# Minibinder variants against a Psychrobacter integrase DNA-binding protein

The target is an integrase DNA-binding domain-containing protein from Psychrobacter, possibly a single domain of it. Its site spans one face of a helix, the neighbouring strands and their loops.

Target sequence: MEARKPISSDRSISSHKVDDKEYLVSVKNHPMLYLMVRPNGTKSWVYRYLSPTHLKNKRISLGVYPNVSFARACEIWRDYEELLSRN

The binder has 94 residues and meets this site with its second and third helices.

Starting binder sequence: HERERERDRARDRRDRRRIERFFDRIRRALGVTDPEDLEYLPNASDLLSDLVVARNRARTRGNRARARRVQRLIDELLGVLLVFIASVRRRKAQ

Backbone model:
């Protein structure tokens, strides 16, 4: 399927319309952070990471948009990225 | 050194088992059968385990600021879990 345009701002979220199947949209400059758009209209922030304890890729919800705003999701993403860094 | 590292690993295993039992109780209590819901709970369990390990490491190193940051992530994950639980209960009541 054709790749969807990455989210770059809160305003850009509205351009991602409901579809028959759920889909993920990447977030510009935030690797592994996505917005999941479900057929029922629900939009949720998803973070994917490699679990160092379980040595496998994991997907976890960071909360539902707009309860968790674009800016807040990016803050949470940064906290996870800082946790997973060497320092 | 090696004795200290063994103690850390044993603590991590105990914490992981507690977290796994906690999530197993949630899964059973909710009666989760939806494939999407069945995916979330193990992933949340694994993430919580990773966060607890990271917090324990920060505490051992005396890094209180990092321990507090990790604790905030733990609290956020638990908040999302509560919303998940409420959502599953709402769907089953329909």
């Amino acid at each position: 399927m054709e790749a969807r345009k990455p989210i770059s701002s809160d305003r850009s979220i509205s351009s991602h319309k409901v579809d028959d199947k759920e889909y993920l949209v990447s977030v510009k400059n935030h690797p592994m952070l996505y917005l999941m758009v479900r057929p029922n209209g629900t939009k949720s922030w998803v973070y994917r990471y490699l679990s160092p304890t379980h040595l496998k890729n994991k997907r976890i919800s960071l909360g539902v948009y707009p309860n968790v705003s674009f800016a807040r999701a990016c803050e949470i993403w940064r906290d996870y990225e800082e946790l997973l860094s060497r320092n | 050194h090696e004795r200290e590292r063994e103690r850390d690993r044993a603590r991590d295993r105990r914490d992981r088992r507690r977290i796994e039992r906690f999530f197993d109780r949630i899964r059973r209590a909710l009666g989760v059968t939806d494939p999407e819901d069945l995916e979330y709970l193990p992933n949340a369990s694994d993430l919580l385990s990773d966060l607890v390990v990271a917090r324990n490491r920060a505490r051992t190193r005396g890094n209180r600021a990092r321990a507090r940051r990790v604790q905030r992530l733990i609290d956020e994950l638990l908040g999302v879990l509560l919303v998940f639980i409420a959502s599953v209960r709402r769907r089953k009541a329909q």

All structures and outcomes here are a structural model's predictions, plausible but untested by experiment. Each round mutates the reference, the best design so far, and is judged against it.

## Helix 2 along the target's helix and strands

Problem: Binder L51 grazes target Y80 and L83. What does L51R do?

Solution: It brings a predicted loss. The model cannot place this variant reliably, but a long, charged side chain probably sits poorly beside these hydrophobic residues.

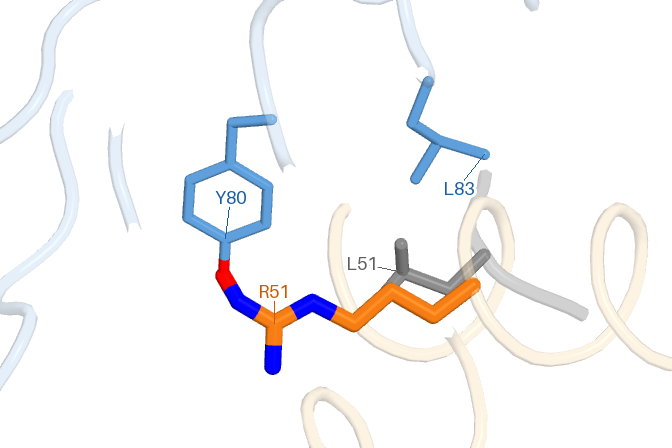
L51R near target Y80 and L83, with the old side chain gray, the new one orange and target residues blue. Only one of the repeated predictions is pictured each time, with dashes for its possible hydrogen bonds; only those that persist from model to model count as bonds in the text.

Problem: Binder D46 rests against target H54 and forms a salt bridge with target K58. How does D46S fare?

Solution: The result is a predicted loss, with no dependable binding geometry. Serine may be too short to replace the carboxylate in this polar patch.

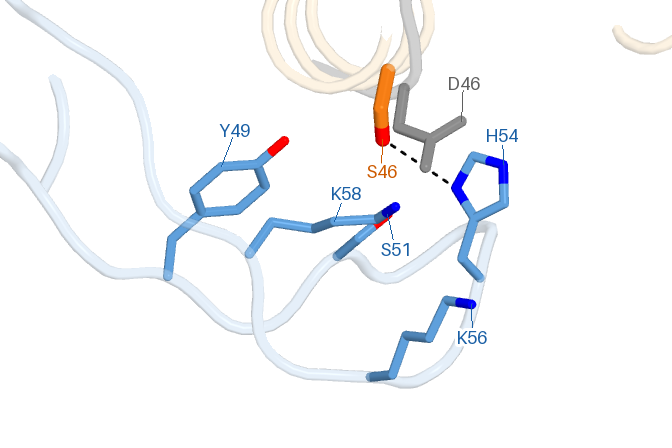
D46S with target Y49, S51, H54 and K58.

## Along helix 3

Problem: Binder E76 forms a salt bridge with target R72. What follows from E76Q?

Solution: A predicted gain makes this the reference. Q76 hydrogen-bonds to the backbone of target L62 and lies against target I76. An amide can donate hydrogen bonds and is easier to bury than a carboxylate, which may explain the preference.

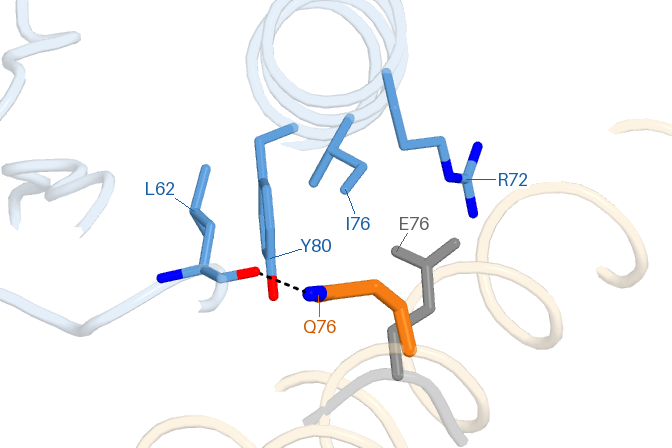
E76Q with target L62, R72, I76 and Y80.

Problem: Binder R66 hydrogen-bonds to the backbone of target L83. What happens with R66I?

Solution: The predicted loss is large, and the binder's placement becomes uncertain. A branched hydrophobic residue may be ill suited to the polar end of the target helix.

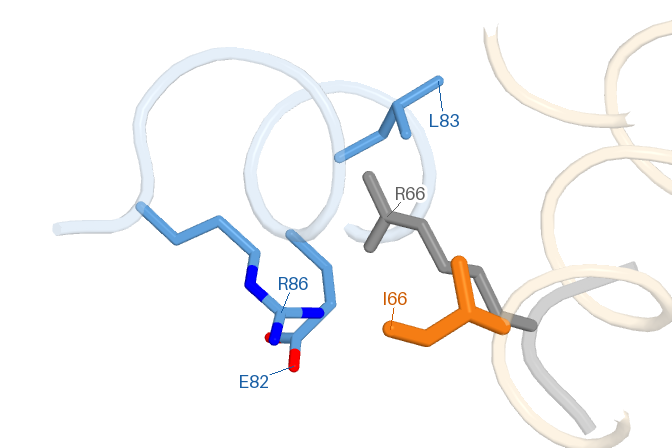
R66I beside target E82, L83 and R86.

Problem: Binder V80 sits against L62 on a target strand. How does V80L compare?

Solution: It suffers a large predicted loss and yields no trustworthy complex. Both residues are hydrophobic, so leucine's longer reach is the likelier difficulty.

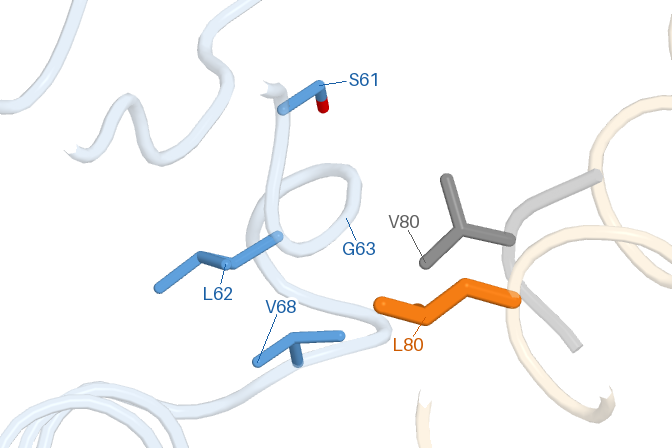
V80L near target S61, L62 and G63.

## The target strand at R59 and I60

Problem: In binder helix 2, E39 pairs with target R59, and A44 lightly contacts target I60. What do E39P and A44L do together?

Solution: They produce a large predicted loss, leaving the binding mode unresolved. Proline removes a charge and may distort the helix, while leucine may crowd the strand. Their effects cannot be separated.

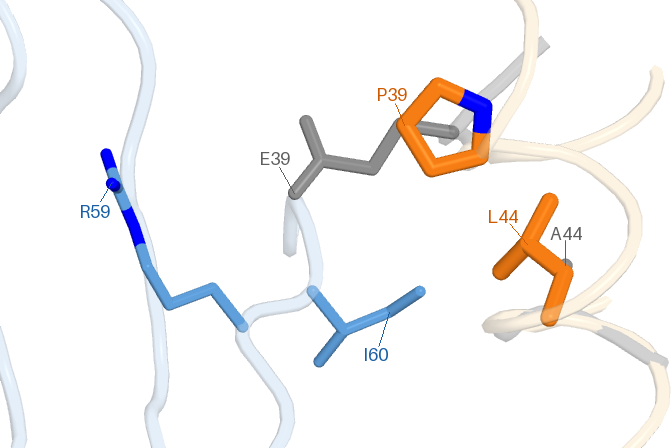
E39P and A44L with target R59 and I60.

## The target helix and the loop at P52

Problem: Binder V70, in helix 3, only brushes target L83. What comes of V70A?

Solution: A large predicted gain follows, and the mutation is carried forward. Binder A70, A54 and R66 now all pack against target L83, and binder R69 against target D79. The smaller side chain probably lets the helices settle closer.

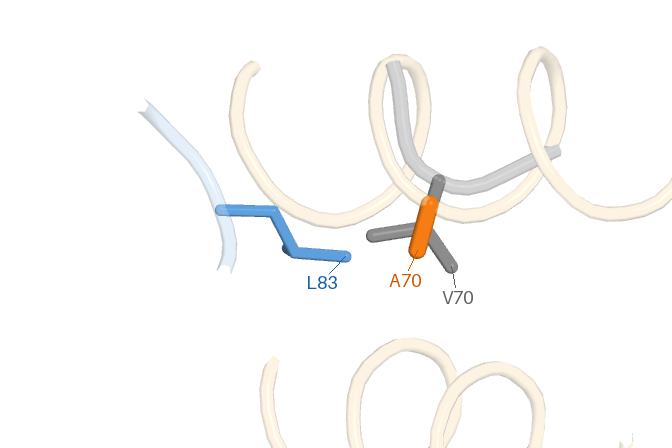
V70A beside target L83.

Problem: Binder D50, in helix 2, hydrogen-bonds to target Y49, S51 and T53. Binder R69, in helix 3, lies on target D79, E82 and L83, forming salt bridges with both acids. What is the effect of D50I with R69L?

Solution: The pair gives a large predicted gain and becomes the reference. I50 packs against target Y49 and P52, while L69 keeps the arginine's neighbours. Binder N43 and D46 gain hydrogen bonds to target Y49, although D46 loses its salt bridge and binder L77 leaves target I60. Hydrophobic packing may outweigh the lost polar contacts, but this round credits neither mutation alone.

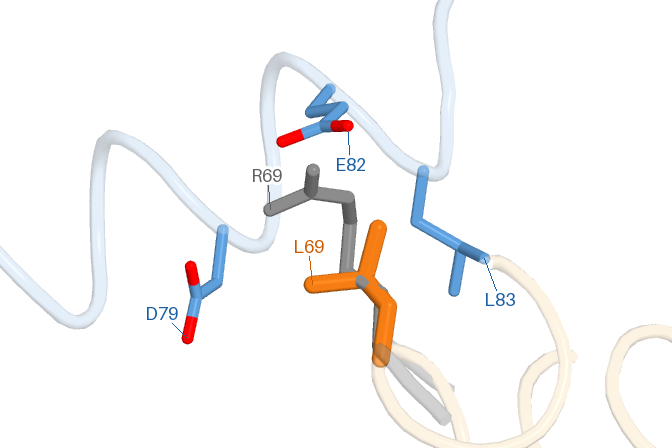
R69L with target D79, E82 and L83.

Problem: Binder A29, in helix 1, has no lasting target contact, while L69 touches target D79, E82 and L83. What about A29L with L69R?

Solution: The prediction is essentially unchanged, so the reference stays. L29 remains off the interface, and R69 regains a salt bridge with target D79. Unless A29L masks a difference, position 69 accepts either residue, suggesting that D50I drives the previous gain.

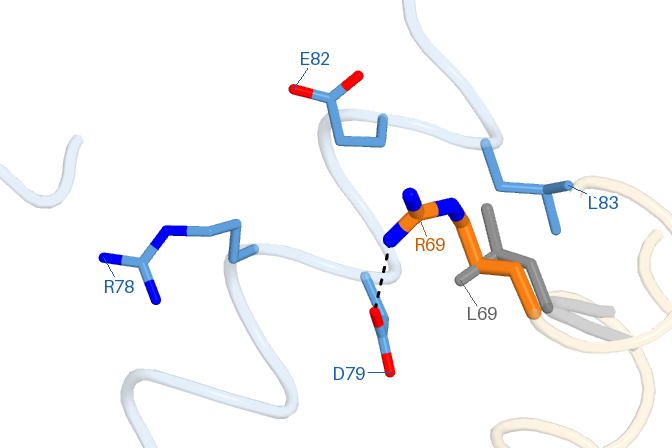
L69R with target R78, D79, E82 and L83.

## The target strand from K58 to G63 and the adjoining helix

Problem: Binder N43, in helix 2, touches target K58 and makes backbone-mediated hydrogen bonds with target Y49 and R59. Binder E20, in helix 1, has no stable target partner. How do E20R and N43R fare?

Solution: Together they cause a predicted loss. R20 stays out of contact, but R43 lies against the like-charged target R59, which loses its salt bridge with binder E39. Repulsion and lost hydrogen bonds are plausible causes, though E20R may contribute.

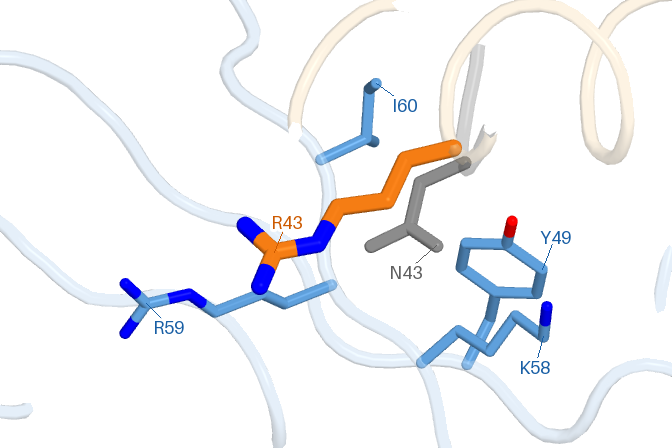
N43R with target Y49, K58, R59 and I60.

Problem: Binder S45, in helix 2, makes no persistent target contact, and binder V80 rests on target L62. What do S45A and V80T change?

Solution: The predicted result is about level, and neither is kept. A45 also lacks a target partner, while T80 skims target S61, L62 and G63. Threonine's valine-like shape may be enough here.

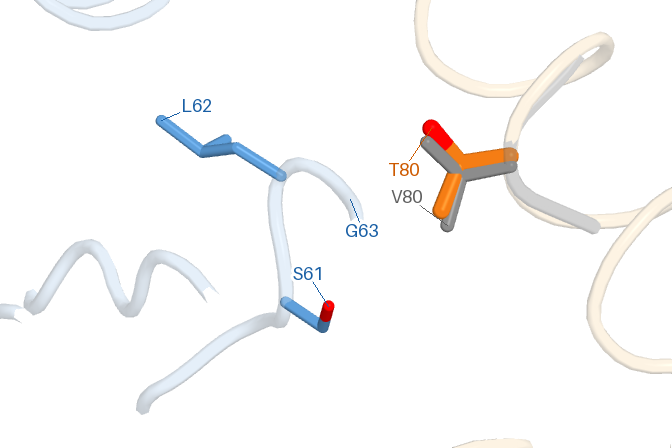
V80T near target S61, L62 and G63.

Problem: Binder L73, in helix 3, nestles among target D79, Y80 and L83. What does L73F do?

Solution: A large predicted loss results. F73 still meets target Y80 but otherwise contacts target L62 and I76, and binder A54 parts from target L83. The ring probably fails to fit leucine's space and disturbs nearby packing.

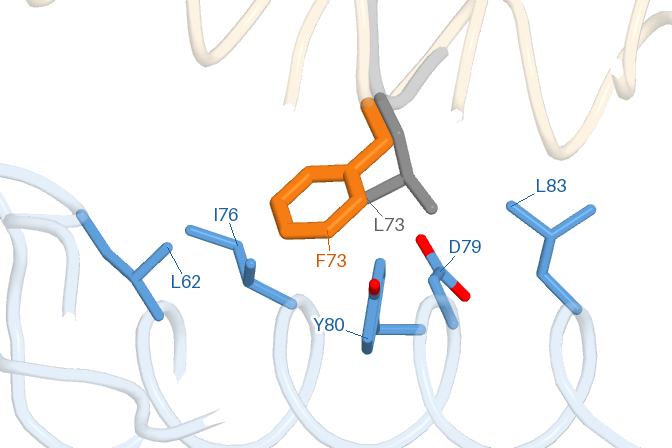
L73F among target L62, I76, D79, Y80 and L83.

Problem: Binder V80 contacts target L62. How does V80T perform alone?

Solution: There is no clear predicted change, and valine stays. T80 again makes only glancing contact with target S61, L62 and G63, suggesting that size matters more here than hydrophobicity.

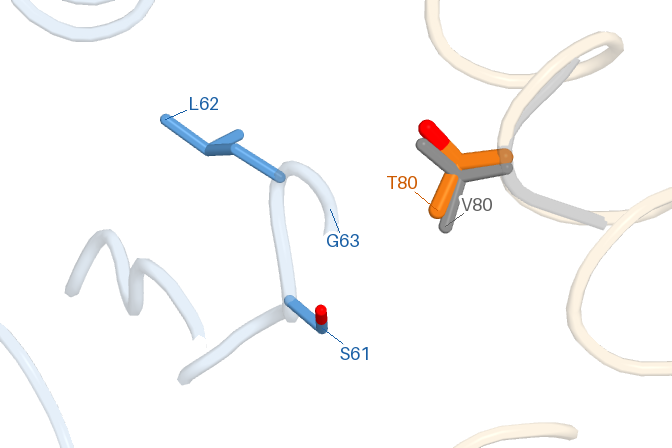
V80T with target S61, L62 and G63.

Problem: Binder L51 now packs against target Y80, and binder V80 against target L62. What happens with L51Y and V80Y?

Solution: This round ends in a large predicted loss. Binder Y51 hydrogen-bonds to target Y80 and touches target L83, while the binder's new Y80 lies on target S61 and G63. However, binder I50 loses target Y49, and binder A70 loses target L83. One or both rings may prop the interface apart despite making contacts of their own.

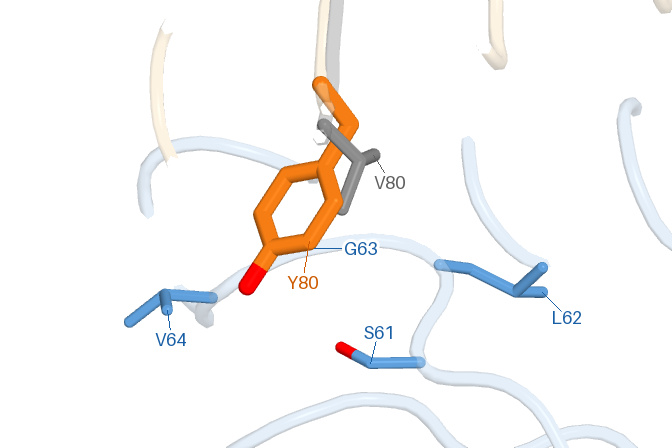
V80Y beside target S61, L62, G63 and V64.

## Around target L83 and P52

Problem: Binder R66 touches target L83 and hydrogen-bonds to its backbone. What does the charge reversal R66D do?

Solution: The prediction holds roughly steady, and the reference keeps arginine. D66 still touches target L83 and forms a salt bridge with target R86. Given the R66I result on an earlier reference, this position seems to favor a polar interaction, which either charge can supply.

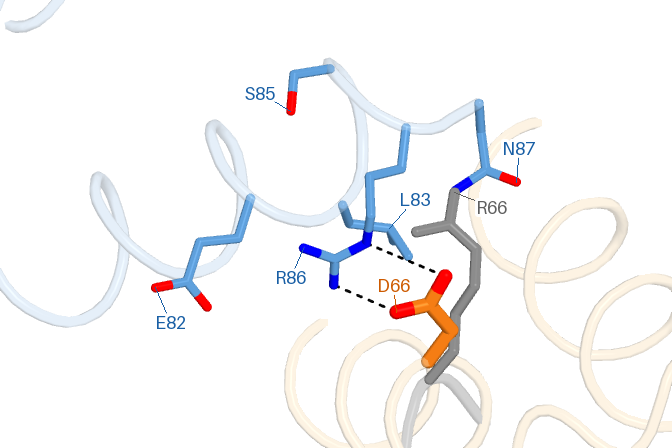
R66D with target E82, L83, R86 and N87.

Problem: Binder I50 lies against target Y49 and P52. How does I50V compare?

Solution: Neither a gain nor a loss is predicted, so isoleucine remains. V50 keeps only the contact with target P52, which may be sufficient for a branched hydrophobic residue here.

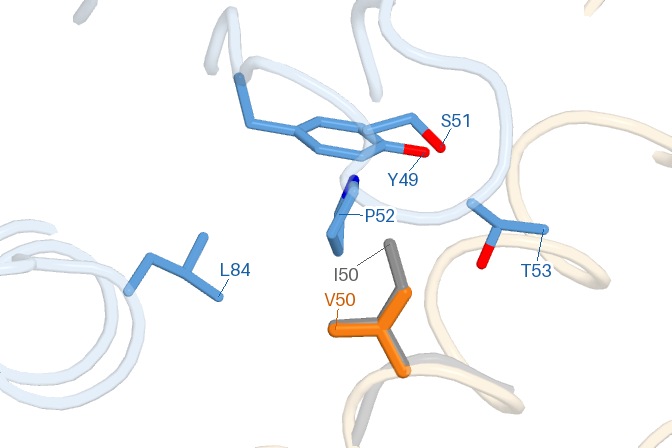
I50V with target Y49, S51, P52 and T53.

Problem: Binder A70 sits against target L83. What follows from A70L?

Solution: The variant shows a large predicted loss. L70 still meets target L83, but that residue loses its packing with binder A54 and its hydrogen bond with binder R66. Binder I50 also leaves target Y49, while binder L77 and V80 pick up target I60 and S61, respectively. As with valine, extra bulk probably shifts the binder out of its close fit.

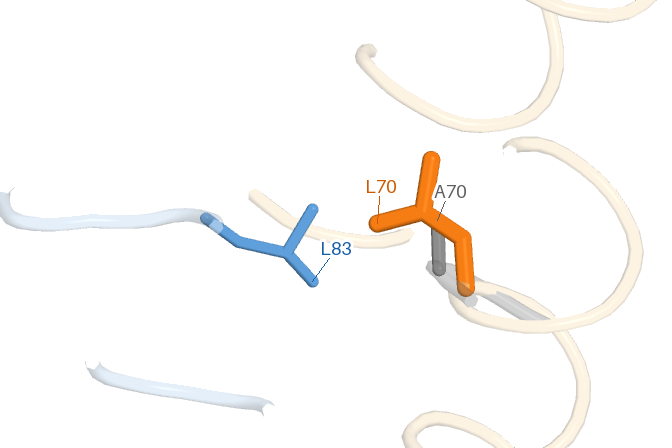
A70L beside target L83.

## The whole interface

The best design carries E76Q, V70A, D50I and R69L. It shows a large predicted gain over the start, and its interface is modelled with confidence.

Final binder sequence: HERERERDRARDRRDRRRIERFFDRIRRALGVTDPEDLEYLPNASDLLSILVVARNRARTRGNRARARLAQRLIDQLLGVLLVFIASVRRRKAQ

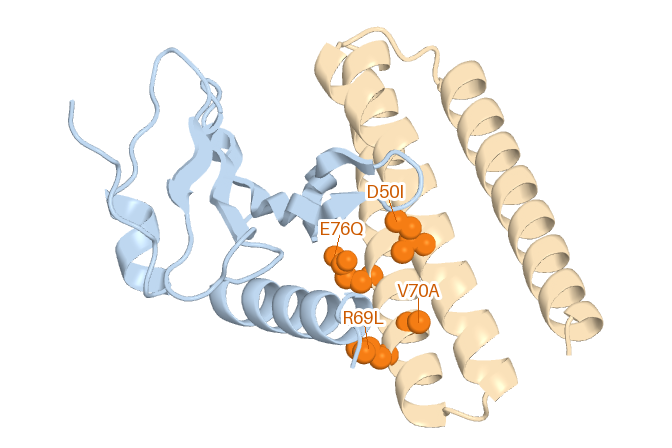
The final complex, with the target pale blue, the binder pale orange and side chains that differ from the start as orange spheres.

## What this target wants from a binder

The predictions favor close hydrophobic packing over target Y49, P52, I60, Y80 and L83. Binder Y40, L47, L51, A54 and L73 supply much of it, together with isoleucine or valine at 50 and a small alanine at 70. Binder position 80 suits valine or threonine, and 69 appears to accept leucine or arginine.

Around this core, the model favors well-placed polar groups on the binder: glutamine at 76 and asparagine at 43 to reach the target strand's backbone, aspartate at 46 near target Y49, S51 and H54, and arginine or aspartate at 66. Binder E36, E39 and R72 add salt bridges to target R38, R59 and D79, respectively.

The predictions argue against extra bulk at binder positions 70, 73 and 80, arginine at 51, serine at 46 and isoleucine at 66. Proline at 39, arginine at 43, leucine at 44 and tyrosine at 51 are also suspect, though each appears only alongside another mutation.